# An antibody Fv against the loops of Mmf1

The Fv covers a mostly loop-built surface of mitochondrial protein Mmf1 from leotiomyceta: a proline-rich hydrophobic stretch, a nearby arginine, and neighbouring loops with exposed backbone. The structures and binding effects described here, however plausible, are computed rather than measured.

Target: MSKARTPIRTQKAPLPPPFLSQGMIAGDLVYCSGQVGVDPNTGKMVEGPIQNRAKQVLQNLGAVLEAGGSSLQDVVKVNIFLADMGDFTAVNEVYSSFFADPKPARTCVAVKTLPLGTDVEIECSGLVTRDNRNSRL

Starting design: VH: EVQLVQSGAEVKKPGSSVKVSCKASGGNLRNAENSWVRQAPGQGLEWMGGIFLLLDSLNYAQKFQGRVTITADESTSTAYMELSSLRSEDTAVYYCARIDWNGYIATLSWGQGTLVTVSS VL: NFMLTQPHSVSESPGKTVTISCTRSSGEIEMNDSYWYQQRPGSAPTTVIYRDKFRPSGVPDRFSGSIDSSSNSASLTISGLKTEDEADYYCQSDDRSTGISVFGGGTKLTVL

Numbering runs sequentially along each chain, without an antibody scheme. Binder residues always carry VH or VL, and bare residues belong to the target. Initially, VH F52, VH L54, VH L55 and VH W101 gather around P18 and F19, while VH Y104 lies along P14 to P17. The VL loops meet R9, Q11, L15 and the stretch from P40 to G43.

## The VH loops and the VL rim

Step 1 combines VH L54W with VH G103S, and the predicted effect on binding is neutral. The tryptophan rests on F19 as the leucine did. The serine reaches L116, where glycine only grazed P17 and F19. Neither mutation is kept, so the start remains the working design.

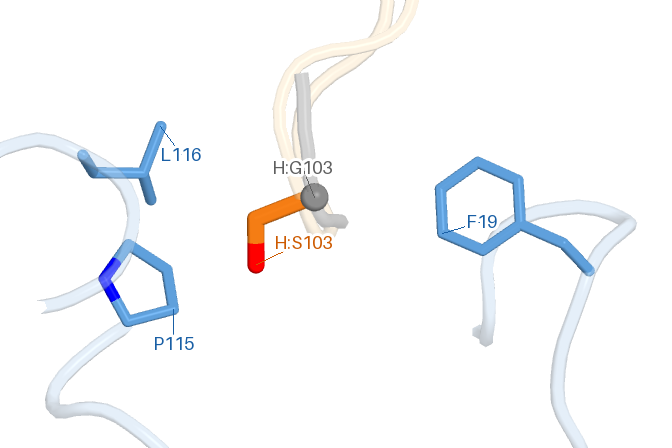
VH G103S near F19, P115 and L116, with the old side chain gray, the new one orange and target residues blue. The close-ups each come from a single predicted structure, whose polar contacts are dashed; some don't hold up in repeat predictions, and the text doesn't count them.

Step 2, VL E28D, seems not to matter for modelled binding. The glutamate only brushes L137 and the shorter aspartate finds no lasting partner, so there is probably little to lose.

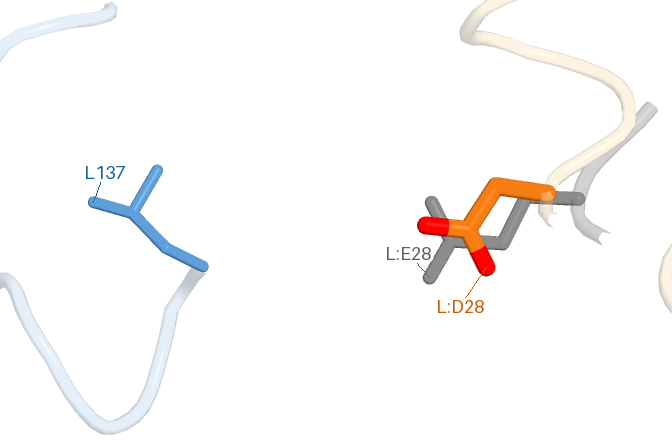
VL E28D beside target L137.

Step 3 pairs VL E30I with VL K53V and is predicted to bind more loosely. The backbone hydrogen bond between VL E30 and R9 disappears, as do those from VL K53 to the backbone of Q11 and P40. VH Y104 also loses its bond to Q35. Trading polar contacts for glancing hydrophobic ones plausibly hurts, though neither mutation can be blamed individually.

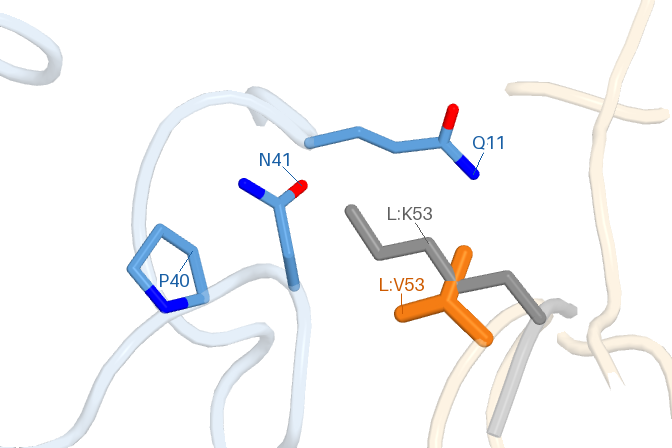
VL K53V with target Q11, P40 and N41.

## CDR-H2 at P18 and F19, with accompanying VL sites

Step 4 is VH F52V, which the model suggests greatly hinders recognition. Phenylalanine sits against P18, a favourable pairing of aromatic and proline rings. With valine the complex cannot be placed reliably, so lost packing is only a possible explanation.

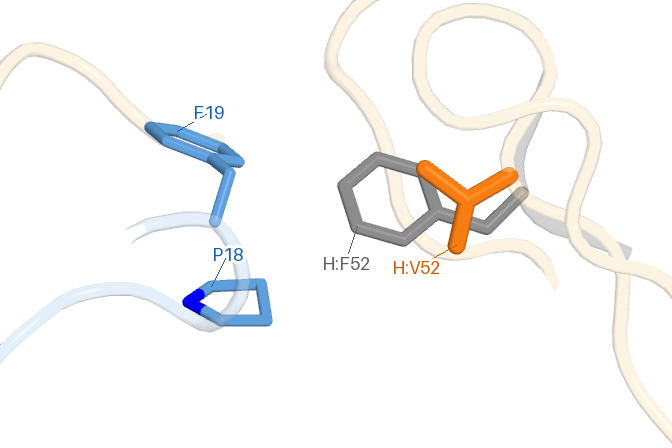
VH F52V with target P18 and F19.

Step 5, VH L55V plus VL N32V, is expected to associate as readily as the working design. VH V55 gives up P18 and only skims F19. VL V32 retains the hydrogen bond to R9, as a backbone interaction can when the side chain changes.

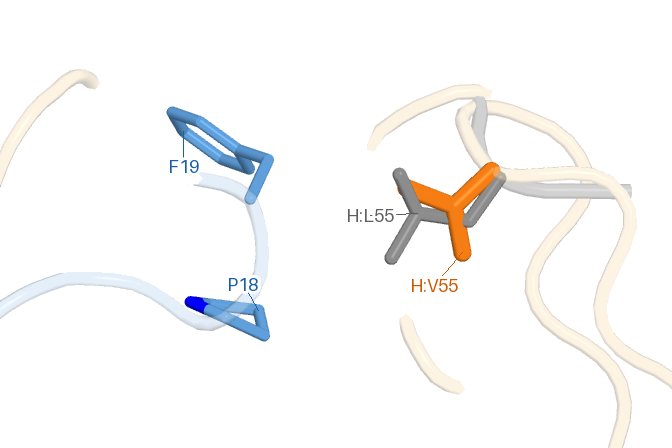
VH L55V beside target P18 and F19.

In step 6, the computed effect of VH F52P with VL R96Q is a large reduction in binding. Beforehand, VH F52 covers P18, and VL R96 bonds to the P16 backbone despite lying near the like-charged R9. The variant yields no trustworthy arrangement. Proline may distort CDR-H2, but the two effects cannot be separated.

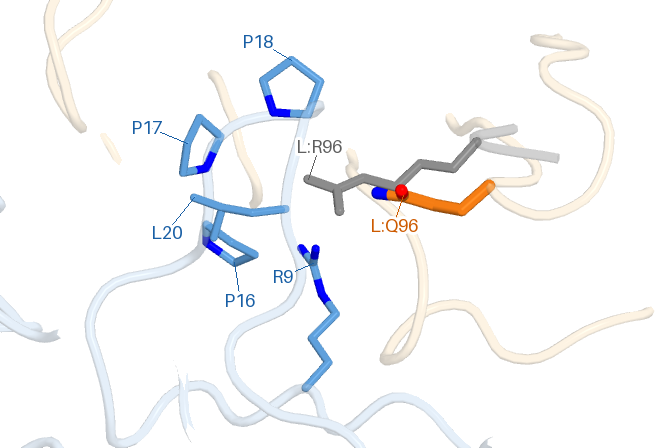
VL R96Q with target R9, P16, P17, P18 and L20.

Step 7 combines VH F52V with VL F54T and seems to leave predicted binding unchanged. VH V52 loses P18, but VH E33 now lies against it, while VL T54 keeps only G43 of its loop contacts. That rearrangement may compensate, although the contacts don't really explain the contrast with step 4. The working design is still the start.

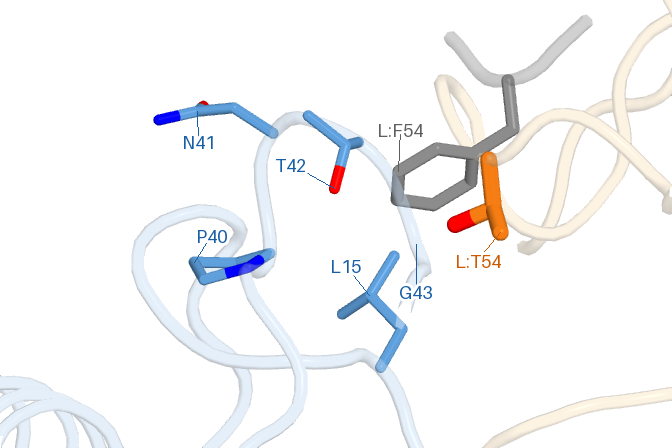
VL F54T with target L15 and P40 to G43.

## CDR-H3 and the surrounding loops

Step 8 makes VH G103Y, and the Fv is predicted to bind more tightly. Where glycine hardly reached the target, tyrosine nestles against V36, P115 and L116 and hydrogen-bonds to E121 and the G34 backbone. A large ring with a polar tip appears to fill space that the serine of step 1 could not. VH G103Y joins the working design.

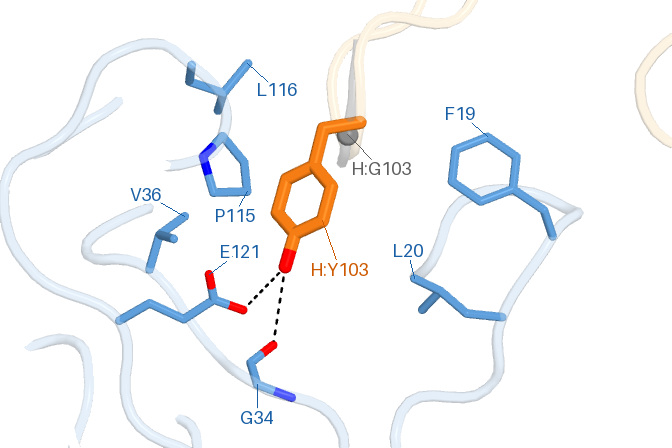
VH G103Y among target G34, V36, P115, L116 and E121.

For step 9, the model suggests that VL E28L does not affect recognition. Leucine settles against R136, which glutamate only brushed, but this peripheral contact apparently adds little. It is not carried forward.

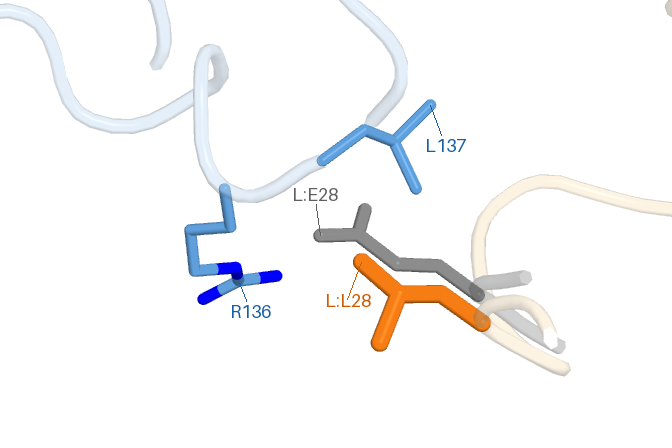
VL E28L beside target R136 and L137.

Step 10, VH L55Y with VL D52Y, is expected to associate less readily. VH Y55 keeps its packing and adds a bond to the F19 backbone. VL Y52 swaps a hydrogen bond to Q11 for one to R9 and leans on Q11 and L15, while VL K53 loses a bond to Q11. Disturbed bonding around Q11, or one less acid near R9, may outweigh the gains.

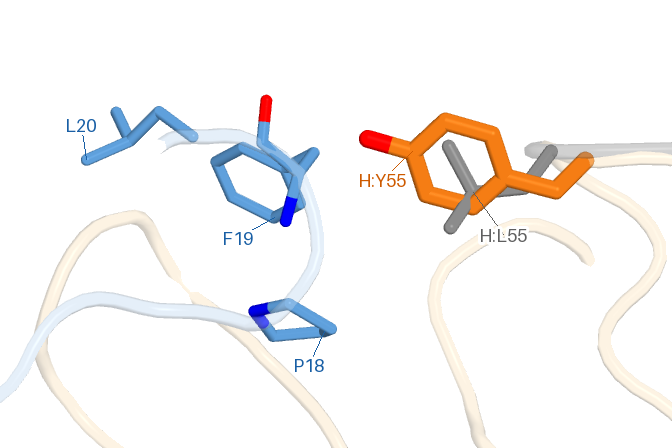
VH L55Y with target P18, F19 and L20.

In step 11, the predicted effect of VH N102T is a reduction in binding. In this background, both residues merely graze L116. Elsewhere, hydrogen bonds from VH Y104 to Q35 and VL K53 to Q11 vanish, suggesting an indirect cost, perhaps from β-branching altering the loop.

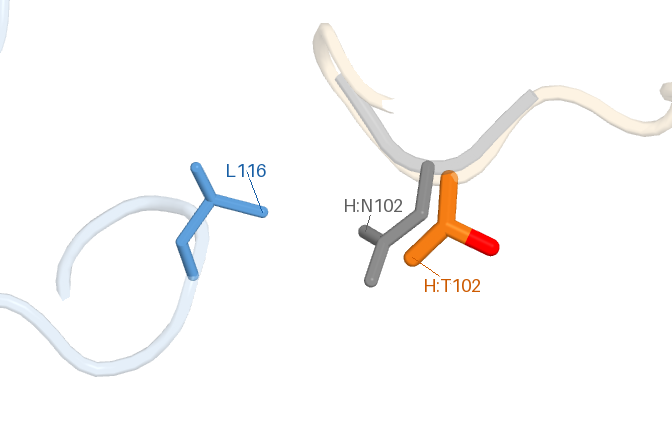
VH N102T beside target L116.

Step 12, VH N102V plus VL D33L, seems to hurt modelled binding badly. It puts another β-branched residue near L116 and removes the acid that forms a salt bridge with R9. Either could matter, and no dependable structure emerges to show which.

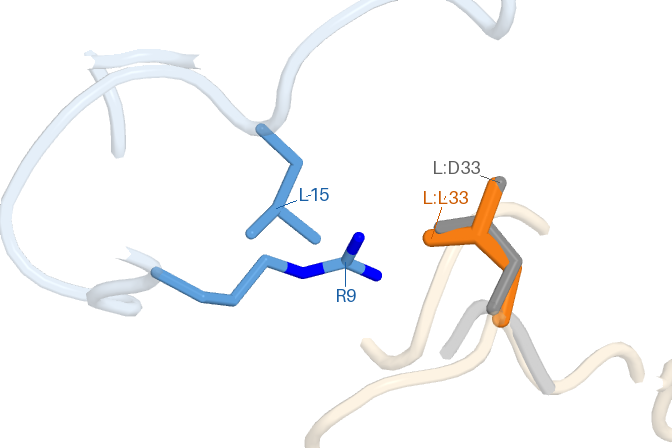
VL D33L with target R9 and L15.

Step 13, VH Y104T, is predicted to bind about as well as the working design. Tyrosine covers P14 to P17 and L20 and bonds to Q35, whereas threonine makes only faint contacts. VH Y103 also loses its bond to E121. The contacts don't explain this tolerance, and the tyrosine stays.

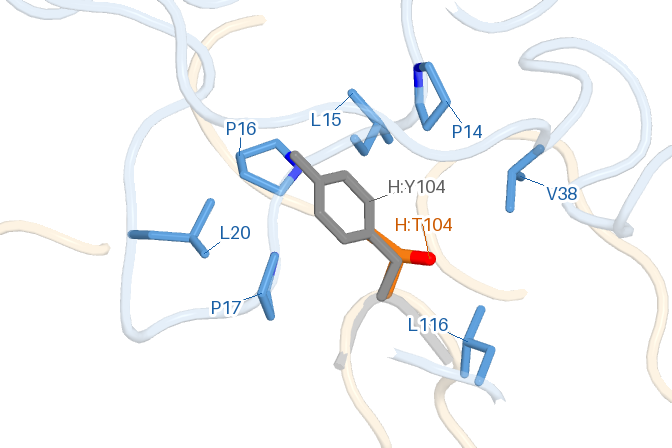
VH Y104T with target P14 to P17, L20, V38 and L116.

## The VL footprint and the edge of CDR-H3

Step 14 pairs VL E30D with VL F54Y, which the model suggests enhances recognition. VL D30 preserves the backbone bond to R9. VL F54 touches just T42 and G43 in this background, while tyrosine adds L15 and N41 and hydrogen-bonds to the backbone of L15 and P40. VL D52 also gains a salt bridge with R9.

Bridging two target loops is an attractive explanation, but the credit belongs to the pair, and both are kept. The CDR-H3 bonds to E121 and Q35 drop out, so neither looks essential.

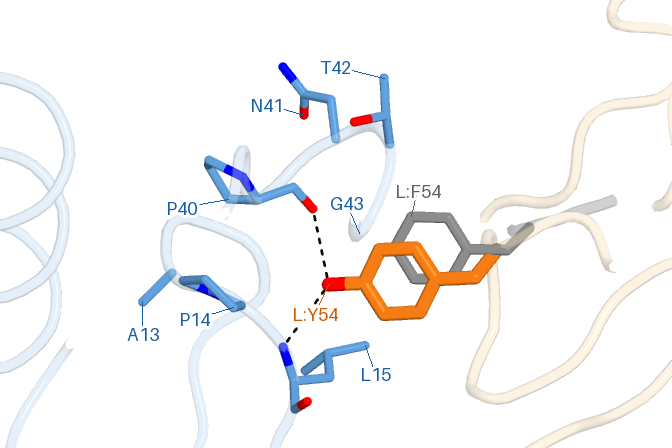
VL F54Y with target A13 to L15 and P40 to G43.

Step 15, VH I105N with VL E28L, is expected to associate more readily than that working design. VH N105 rests on L116 as isoleucine did. VL L28 meets R136 where glutamate had no stable contact, and VL M31 joins it there. Since VL E28L alone was neutral in step 9, the gain could reflect VH I105N, the combination or the changed background. Both are kept.

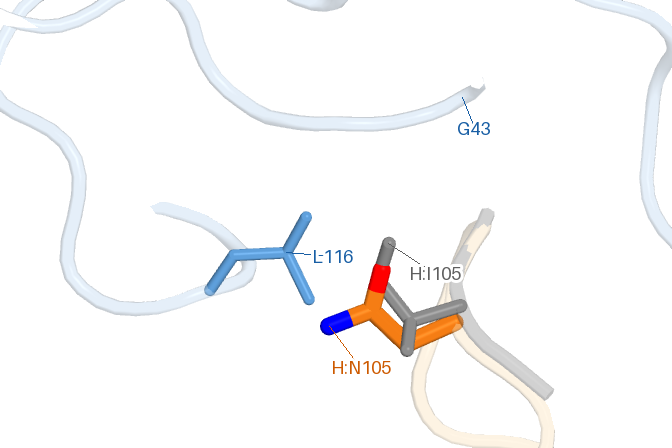
VH I105N with target G43 and L116.

## The whole interface

The best design carries VH G103Y, VH I105N, VL E28L, VL E30D and VL F54Y. It is predicted to bind far better than the start, with a confidently modelled interface.

Final design: VH: EVQLVQSGAEVKKPGSSVKVSCKASGGNLRNAENSWVRQAPGQGLEWMGGIFLLLDSLNYAQKFQGRVTITADESTSTAYMELSSLRSEDTAVYYCARIDWNYYNATLSWGQGTLVTVSS VL: NFMLTQPHSVSESPGKTVTISCTRSSGLIDMNDSYWYQQRPGSAPTTVIYRDKYRPSGVPDRFSGSIDSSSNSASLTISGLKTEDEADYYCQSDDRSTGISVFGGGTKLTVL

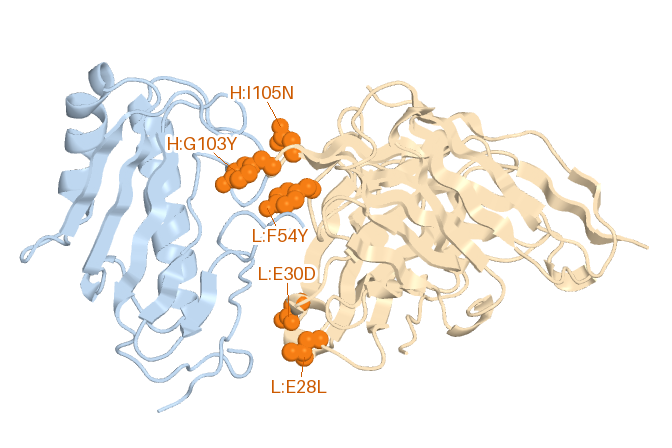
The final complex, with the target pale blue, the binder pale orange and side chains that differ from the start as orange spheres.

The predictions favor tyrosines that combine packing with hydrogen bonds to target backbone. The clearest case is VH Y103, against G34, V36, P115 and L116. VL Y54, tested only alongside VL D30, plays a similar part between L15 and P40.

Around R9 and Q11, they favor acids at VL 33 and VL 52 and a hydrogen-bond donor at VL 53, although that evidence comes from paired mutations. P18 and F19 suit a hydrophobic cover, including VH W101 and preferably phenylalanine at VH 52. VH 54 and VH 104 look more forgiving, and leucine at VL 28 is favored only in the company of other changes.

The predictions argue against β-branched residues at VH 102, shrinking VH 52 on its own, and replacing the charged VL residues around R9 and Q11 with hydrophobic or aromatic ones, even when new contacts appear.